# Side-chain swaps in an antibody Fv against an MBL fold metallo-hydrolase

Target, an MBL fold metallo-hydrolase or one domain of it (residues unprefixed): MKFKILNIDVQHYKPRNRTIGVIWLANDENIFIDSGLNQMTLRNTFDDIRELTPKEKKAIQEIIKDNLQIIEF

Starting Fv (heavy chain H: and light chain L:, each numbered sequentially): VH: EVQLLESGGGLVQPGGSLRLSCAASGFTFSDYNMAWVRQAPGKGLEWVSLLSRDESKTYYADSVKGRFTISRDNSKNTLFLQMNRLRVEDTAVYFCVRVIRGGSTTYDLWGRGTLVTVSS VL: DIQMTQSPSTLSASVGDRVTMTCRASQTFVFFLAWYQQKPGKAPKLLIYQTNKLQSGIPSRFSGSGSGTEFTLTISSLQPDDVATYYCQQSYSGVTFGLGTKVEIK

Structure prediction before any mutation:
Amino acid sequence: MKFKILNIDVQHYKPRNRTIGVIWLANDENIFIDSGLNQMTLRNTFDDIRELTPKEKKAIQEIIKDNLQIIEF
Amino acid sequence: EVQLLESGGGLVQPGGSLRLSCAASGFTFSDYNMAWVRQAPGKGLEWVSLLSRDESKTYYADSVKGRFTISRDNSKNTLFLQMNRLRVEDTAVYFCVRVIRGGSTTYDLWGRGTLVTVSS
Amino acid sequence: DIQMTQSPSTLSASVGDRVTMTCRASQTFVFFLAWYQQKPGKAPKLLIYQTNKLQSGIPSRFSGSGSGTEFTLTISSLQPDDVATYYCQQSYSGVTFGLGTKVEIK
């Protein structure tokens, strides 16, 4: 995996079992995550968008486990 | 002081051309994507163009595509907007803006603007 | 393109009031929303980025919230210095600004 992570803004809503967030990367890139849309995409400020590979998704899922904010109401 | 200063605005007839310049100071210009945003008199904000810090990527609003060209000279800390085939609806204050680092297109530094008036 | 509809167009309130204004998107998104303040004759100034993050140097009476299609900017206690027009901006897909909400002291 070749992502240089600057910050992680990822939340999990237990009532709907939904993870939404952005992982902010170097080089003005981000990874957008929405489990409700089955989406994990690499993006930049020029609307270049690609889906993460299965290997990349697995690595990112492990990283967000350690940084997840859990929201309950 | 961290600032952006636009110049090159003025009065021009429809079909004419202008070149806007934006001088950057107080920060590492070559580290930032840059953009132009305009505001017609008494109106809201409209994004115009975006240029990557390494000059490899450009992006234009449909209303200006093919007529405007964004460019930069990182050695001179300067952003440019070449405006050709100007129309009355291009009349606006043009702001040079710095794009925040971190992958969103949010503008954390604005110049004071330069007025472009397109009128016969 | 994502259209941003701001409401109200003009908002009159008294000093000390809690003020809320809304930006509604034509498509669902999260995070990629910013708020700007513009005083007459001046350039816009960034207030809030990423929906709810306060820009450095901005008073804590400003806050942002929202997700999906509805985003809000709140001023907890309106001050005379807050007389301005406020614009939302999406950057989820391209860049689109709202038309603004003008805030006045009555």

All structures and effects on binding described here were computed, and none has been tested by experiment.

## 1. L:F32Y

In a word, the prediction for L:F32Y was "better". In CDR-L1, the phenylalanine had rested against target V22, W24, N30, F32 and R43. Tyrosine kept the first three contacts and added a hydrogen bond to N30. Nearby, L:F31 traded I20 for D9, and H:T105 gained a hydrogen bond to the T45 backbone.

A ring with a polar tip probably suited this patch, where an amide sits among hydrophobic side chains. The swap joined the baseline.

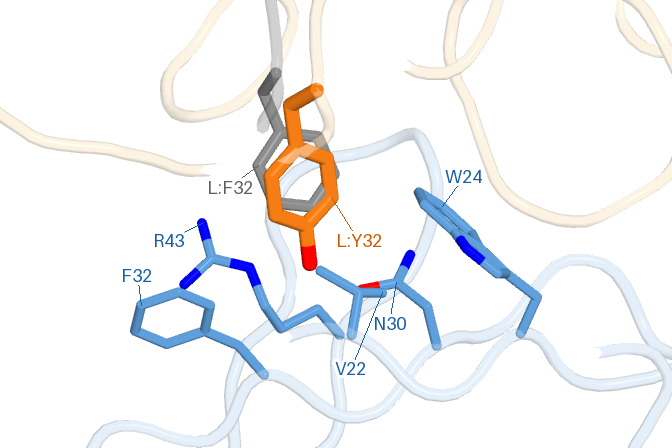
L:F32Y beside target V22, W24, N30, F32 and R43, with the old side chain gray, the new one orange and the target's residues blue. These views use one predicted model apiece and draw its polar contacts as dashes; the text goes by what most predictions agree on, which may be fewer bonds.

## 2. H:L51A

In the model, H:L51A appeared to compromise binding. This CDR-H2 leucine had only grazed target F46, and alanine made no consistent contact. H:K57 also came off F46, while H:Y59 left D47 and hydrogen-bonded to D48 instead. The leucine may have mattered mainly by holding its loop in shape, and it stayed.

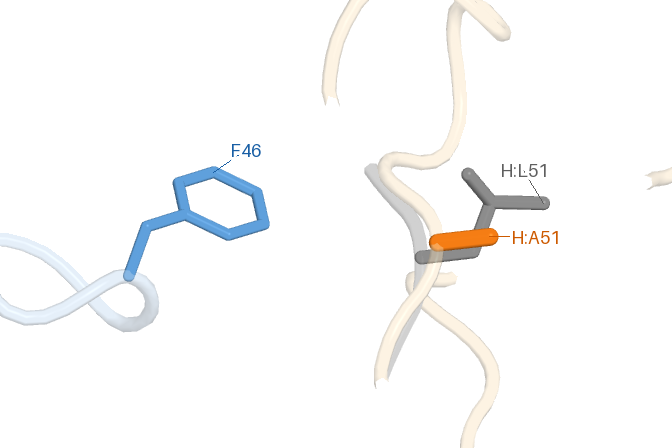
H:L51A near target F46.

## 3. H:R101Q, H:G103L and L:F31W

With H:R101Q, H:G103L and L:F31W in place, the binder was predicted to underperform the baseline. In CDR-H3, H:R101 had formed a salt bridge with target D28, and the H:G103 backbone had bonded to N30. L:F31 had lain against D9, G21 and V22.

The variant could not be placed reliably on the target. Lost charge, a less flexible loop or an oversized ring could each have contributed, and all three swaps were dropped.

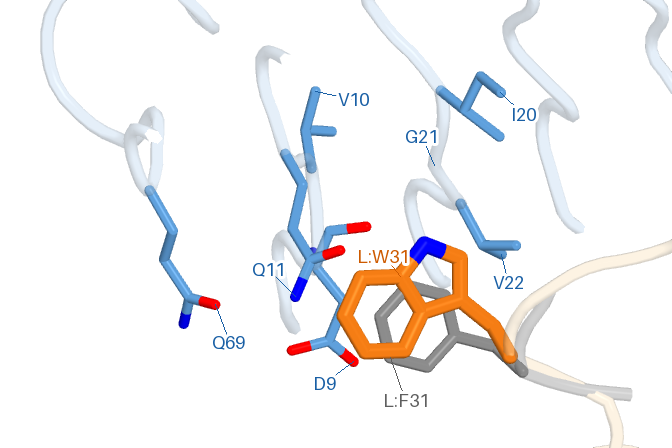
L:F31W with target D9, V10, Q11, I20, G21, V22 and Q69.

## 4. L:Q50M

The computed verdict on L:Q50M was a loss. Both side chains at this CDR-L2 position leaned on target W24, so the local contact did not explain the result. Elsewhere, H:S104 lost W24 and H:Y59 lost D47, and new hydrogen bonds from H:Y59 and the H:G102 backbone evidently did not compensate. Methionine is about as long as glutamine but lacks its amide, which may have suited this spot. Glutamine was retained.

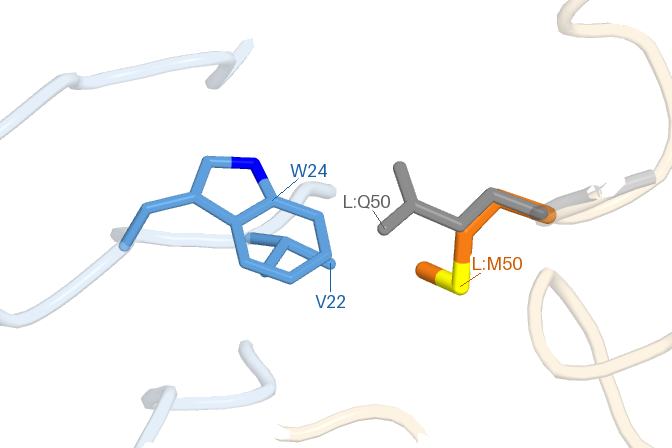
L:Q50M beside target V22 and W24, with the old binder laid onto the new pose.

## 5. H:S104G

Summed up in a word, H:S104G was predicted to be worse. The CDR-H3 serine had sat against target W24, whereas glycine only brushed W24, N30 and T45. L:Y32 picked up a contact with target F32, but that was not enough. Even a small side chain seemed useful against the indole, and glycine may also have loosened the loop. Serine stayed.

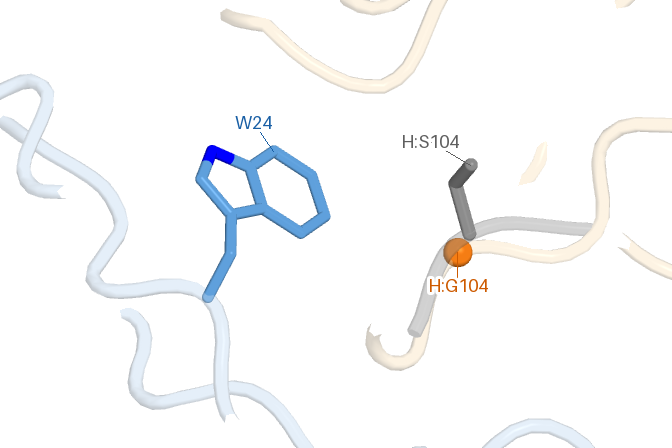
H:S104G next to target W24.

## 6. H:L51Y

The calculation suggested that H:L51Y weakened binding. Tyrosine did not turn leucine's marginal touch on target F46 into any lasting contact. As with alanine, H:K57 lost F46 and H:Y59 lost D47. A smaller and a larger residue had disturbed the same neighbors, which suggested that leucine's size and shape supported CDR-H2. The baseline was unchanged.

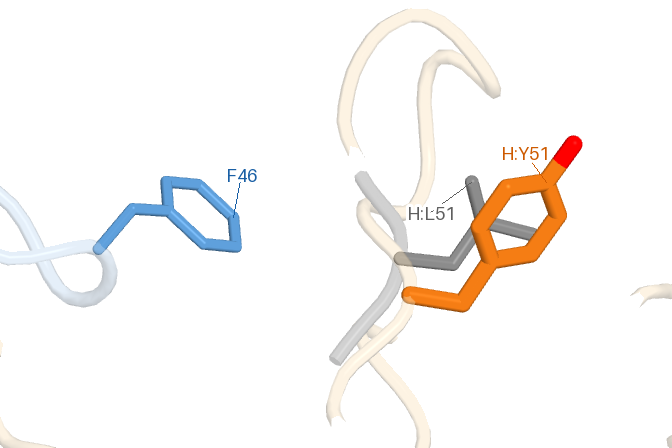
H:L51Y near target F46.

## 7. H:L51P, L:K53H and L:S93D

Carrying H:L51P, L:K53H and L:S93D, the binder fell far below the baseline in predicted binding. L:K53, in CDR-L2, had made a salt bridge to target D9. H:L51 and L:S93 had been only at the fringes of F46 and D47, respectively.

No dependable pose emerged. Proline could have distorted CDR-H2, histidine is shorter than lysine and mostly uncharged, and aspartate could have repelled D47. These effects could not be separated, and none of the swaps was kept.

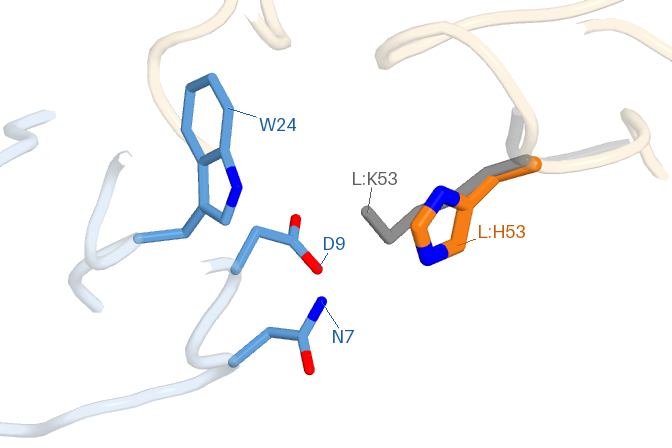
L:K53H with target N7, D9 and W24, the variant laid onto the earlier design's pose.

## 8. H:G102D, H:S104R and L:F31V

For H:G102D, H:S104R and L:F31V together, the modeled verdict was a large loss. The H:G102 backbone had hydrogen-bonded to target D28, H:S104 had touched W24, and L:F31 had covered D9, G21 and V22.

The new binding mode was too uncertain to interpret. Plausible liabilities were an acid next to D28, a long arginine where serine had fitted, and a valine too small to replace the ring. The set was discarded.

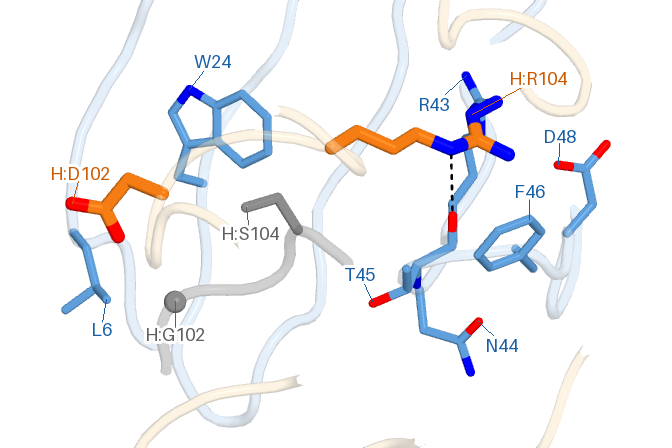
H:S104R and H:G102D among target L6, W24, R43, N44, T45, F46 and D48.

## 9. H:N33R, H:R101K and L:Y92F

The one-word forecast for H:N33R, H:R101K and L:Y92F was "better". In CDR-H1, H:N33 had bonded to target T45 and touched F46. Arginine reached D28 instead and formed a salt bridge, while H:R101 gave up its own bridge to D28 on becoming lysine. In CDR-L3, L:F92 kept the tyrosine's contacts with target F32 and R43, including the backbone hydrogen bond to R43.

Around them, H:W47 met F46 as H:S52 and H:K57 left it. H:K57 switched its salt bridge from D48 to E29, and H:R53 bonded to the A26 backbone. D28 may have been better served from CDR-H1, though this step could not credit any single swap. All three entered the baseline.

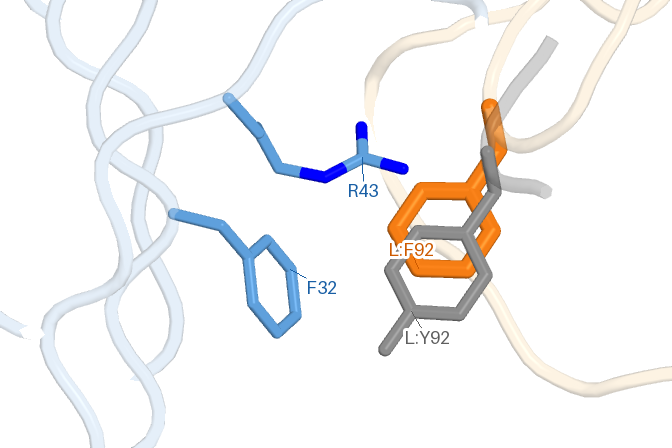
L:Y92F beside target F32 and R43.

## 10. H:S104G

On the updated baseline, H:S104G appeared to compromise modeled binding severely. Serine's contact with target W24 again dwindled to a graze. This time L:F31 also lost V10, and L:Q50 lost a hydrogen bond to D9. With a penalty in both backgrounds, the serine looked like a support for the fit around W24, and it was kept.

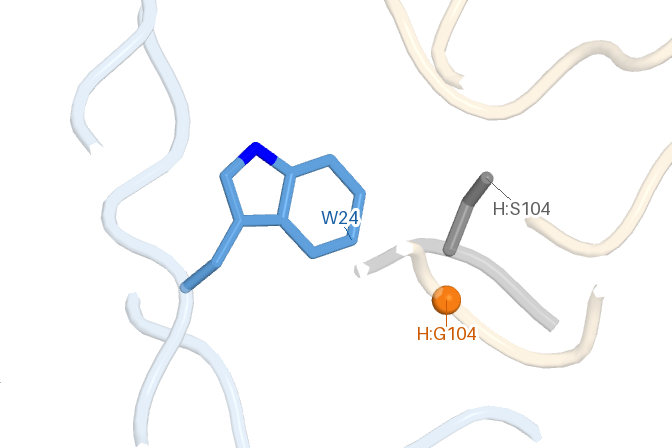
H:S104G alongside target W24.

## 11. L:F92Y

With L:F92Y in place, the binder roughly matched the baseline in the prediction. Tyrosine kept the packing and backbone hydrogen bond with target R43, though not the contact with target F32. The hydroxyl seemed to matter little, which pointed to the heavy-chain swaps as the likely source of the gain in step 9. L:F92 remained in the baseline.

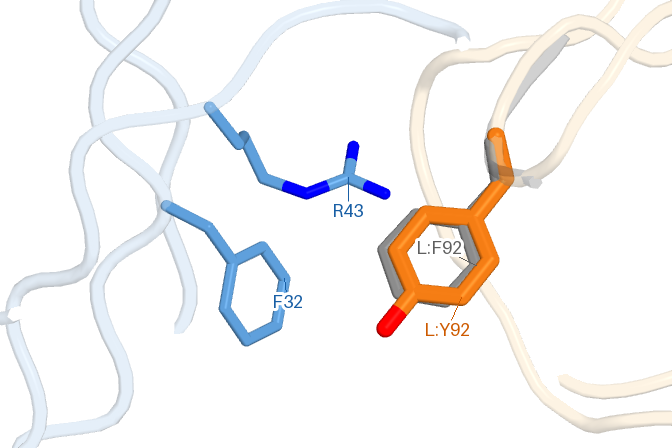
L:F92Y beside target F32 and R43.

## 12. H:R33G

H:R33G drew a computed verdict of a heavy loss. Glycine hardly reached target D28, so arginine's packing and salt bridge disappeared. H:R53 also lost its bridge to D28 and its bond to A26, and H:K57 lost E29. New hydrogen bonds from H:G103 to N30 and from L:Q50 to W24 did not make up for this.

The arginine, which stayed, apparently anchored a group of positive charges at the acidic D28–E29 pair.

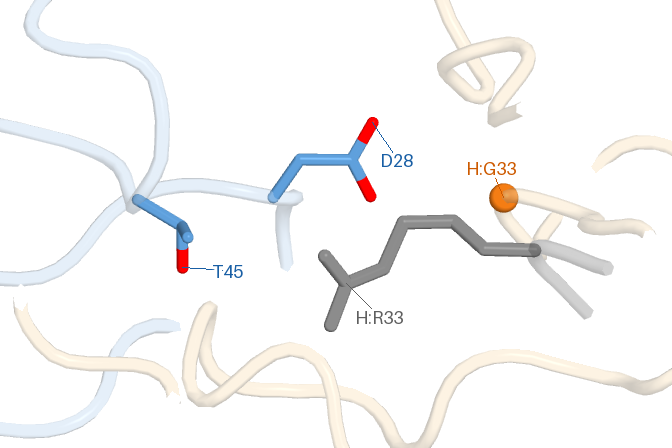
H:R33G with target D28 and T45.

## 13. H:Y59L

One word covered the prediction for H:Y59L: worse. Leucine still touched target F46 from CDR-H2, as tyrosine had, but the binder shifted on the target. H:R33 and H:L50 gained contacts with T45, while H:W47 lost F46, H:R53 lost A26 and H:K57 lost E29. The flat ring may have set the docking geometry in a way that a branched aliphatic side chain could not. Tyrosine was retained.

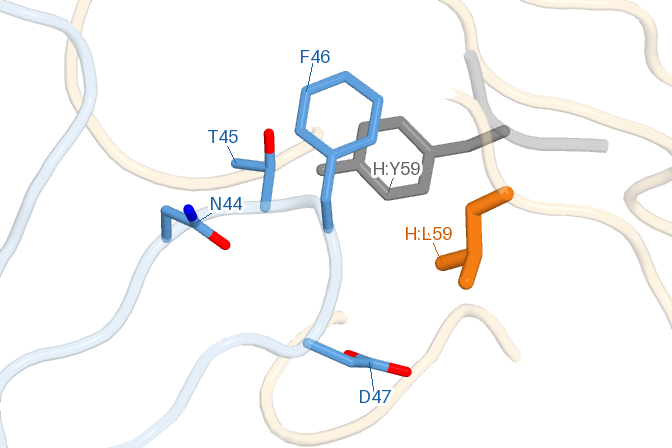
H:Y59L near target N44, T45, F46 and D47.

## 14. H:Y59G, H:G102P and L:Y32L

According to the model, H:Y59G, H:G102P and L:Y32L together sharply reduced binding. H:Y59 had rested on target F46, and H:G102 had skimmed L6, W24 and L25. L:Y32 had contacted V22, W24 and N30, with a hydrogen bond to N30.

The variant yielded no trustworthy complex. It lacked two interface rings and had a stiffer CDR-H3, any of which might have been responsible. The baseline stood.

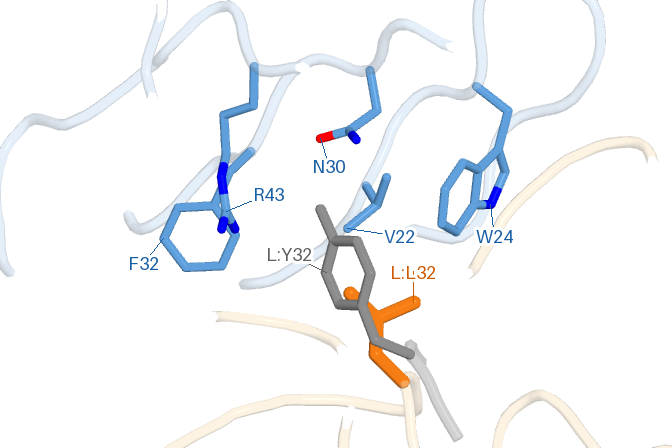
L:Y32L with target V22, W24, N30, F32 and R43.

## 15. H:Y59F, L:F31S and L:F92D

With H:Y59F, L:F31S and L:F92D installed, the binder was expected to trail the baseline by a wide margin. L:F31 had spanned target D9, V10, Q11, I20, G21 and V22. L:F92 had met target F32 and R43, and H:Y59 had met F46.

The modeled placement was unreliable. Replacing the broadly engaged L:F31 with serine was a natural suspect, but the added acid and the missing hydroxyl could not be excluded. Nothing was carried forward.

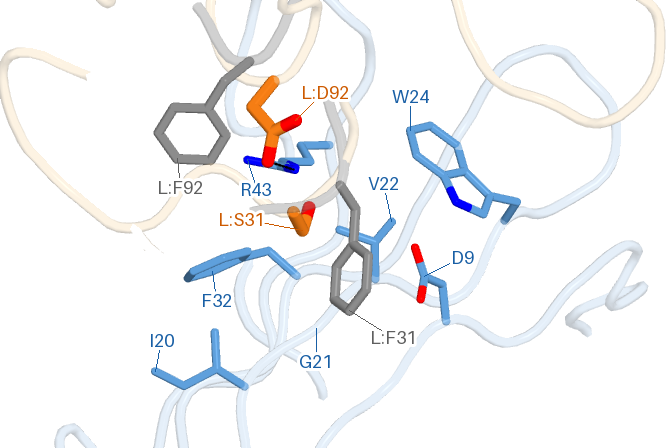
L:F31S and L:F92D with target D9, I20, G21, V22, W24, F32 and R43.

## 16. L:G94N

The predicted verdict on L:G94N was neutral. This CDR-L3 position bonded to target T45 from backbone to backbone, and asparagine preserved that bond. H:Y59 gained a hydrogen bond to D47 and the L:S91 backbone gained one to T45, while H:K57 lost E29 and L:Q50 lost D9. These changes may have roughly cancelled. Glycine stayed.

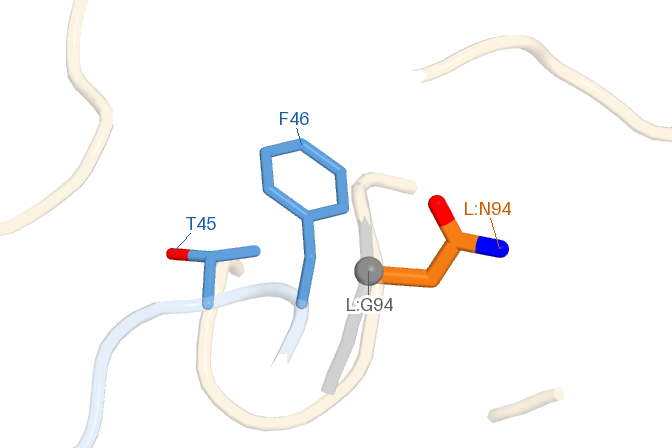
L:G94N beside target T45 and F46.

## 17. L:F92G

Put in a word, the computed result for L:F92G was "better". Glycine gave up the ring's packing against target F32 and R43 but kept the backbone hydrogen bond to R43. H:R53 lost A26 and H:K57 lost E29, so the contacts did not account for the gain. Removing the ring may have eased crowding or let CDR-L3 settle more comfortably. The swap was adopted.

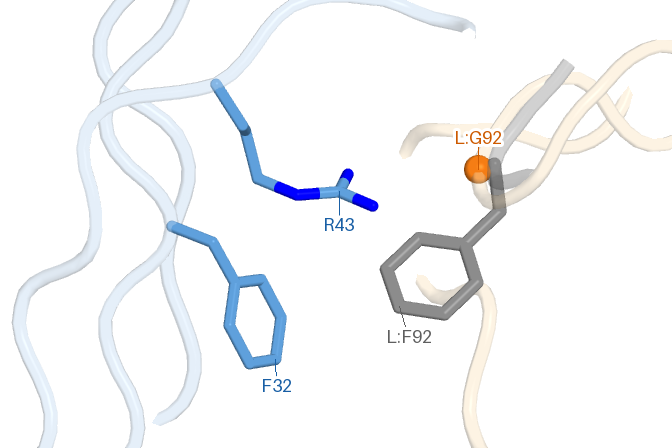
L:F92G beside target F32 and R43.

## The resulting design

The best design carried H:N33R, H:R101K, L:F32Y and L:Y92G. It was predicted to bind far better than the starting Fv, with moderate confidence in the modeled interface.

Sequence of this Fv: VH: EVQLLESGGGLVQPGGSLRLSCAASGFTFSDYRMAWVRQAPGKGLEWVSLLSRDESKTYYADSVKGRFTISRDNSKNTLFLQMNRLRVEDTAVYFCVRVIKGGSTTYDLWGRGTLVTVSS VL: DIQMTQSPSTLSASVGDRVTMTCRASQTFVFYLAWYQQKPGKAPKLLIYQTNKLQSGIPSRFSGSGSGTEFTLTISSLQPDDVATYYCQQSGSGVTFGLGTKVEIK

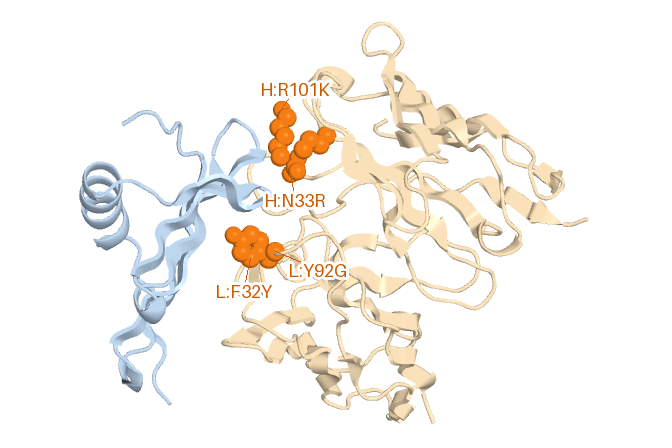
The whole final complex, with the target pale blue, the binder pale orange and the side chains that differ from the start as orange spheres.

## What the predictions favored against this target

On the target's strands, the predictions favored aromatic cover with well-placed polar groups. L:F31 spread over D9–Q11, G21 and V22, while tyrosine at L:32 packed around V22 and W24 and hydrogen-bonded to N30 and R43. Serine at H:104 and glutamine at L:50 flanked W24, and both outdid the replacements tested alone.

The target's acids were met by long, positive side chains: H:R33 and H:R53 at D28, and L:K53 at D9. Of these, only H:R33 was tested by a single swap.

At the T45–F46 loop, the models favored the H:Y59 ring alongside H:W47 and H:L50, with H:L51 as a probable support and H:T105 bonding to T45. CDR-L3 held R43 and T45 through its backbone at L:92 and L:94, and glycine sufficed at both.

The predictions argued against glycine at H:33 or H:104, leucine at H:59, methionine at L:50, and either shrinking or enlarging H:L51. They also disfavored every combination that replaced L:F31 or L:Y32, although the individual swaps in those sets were never isolated.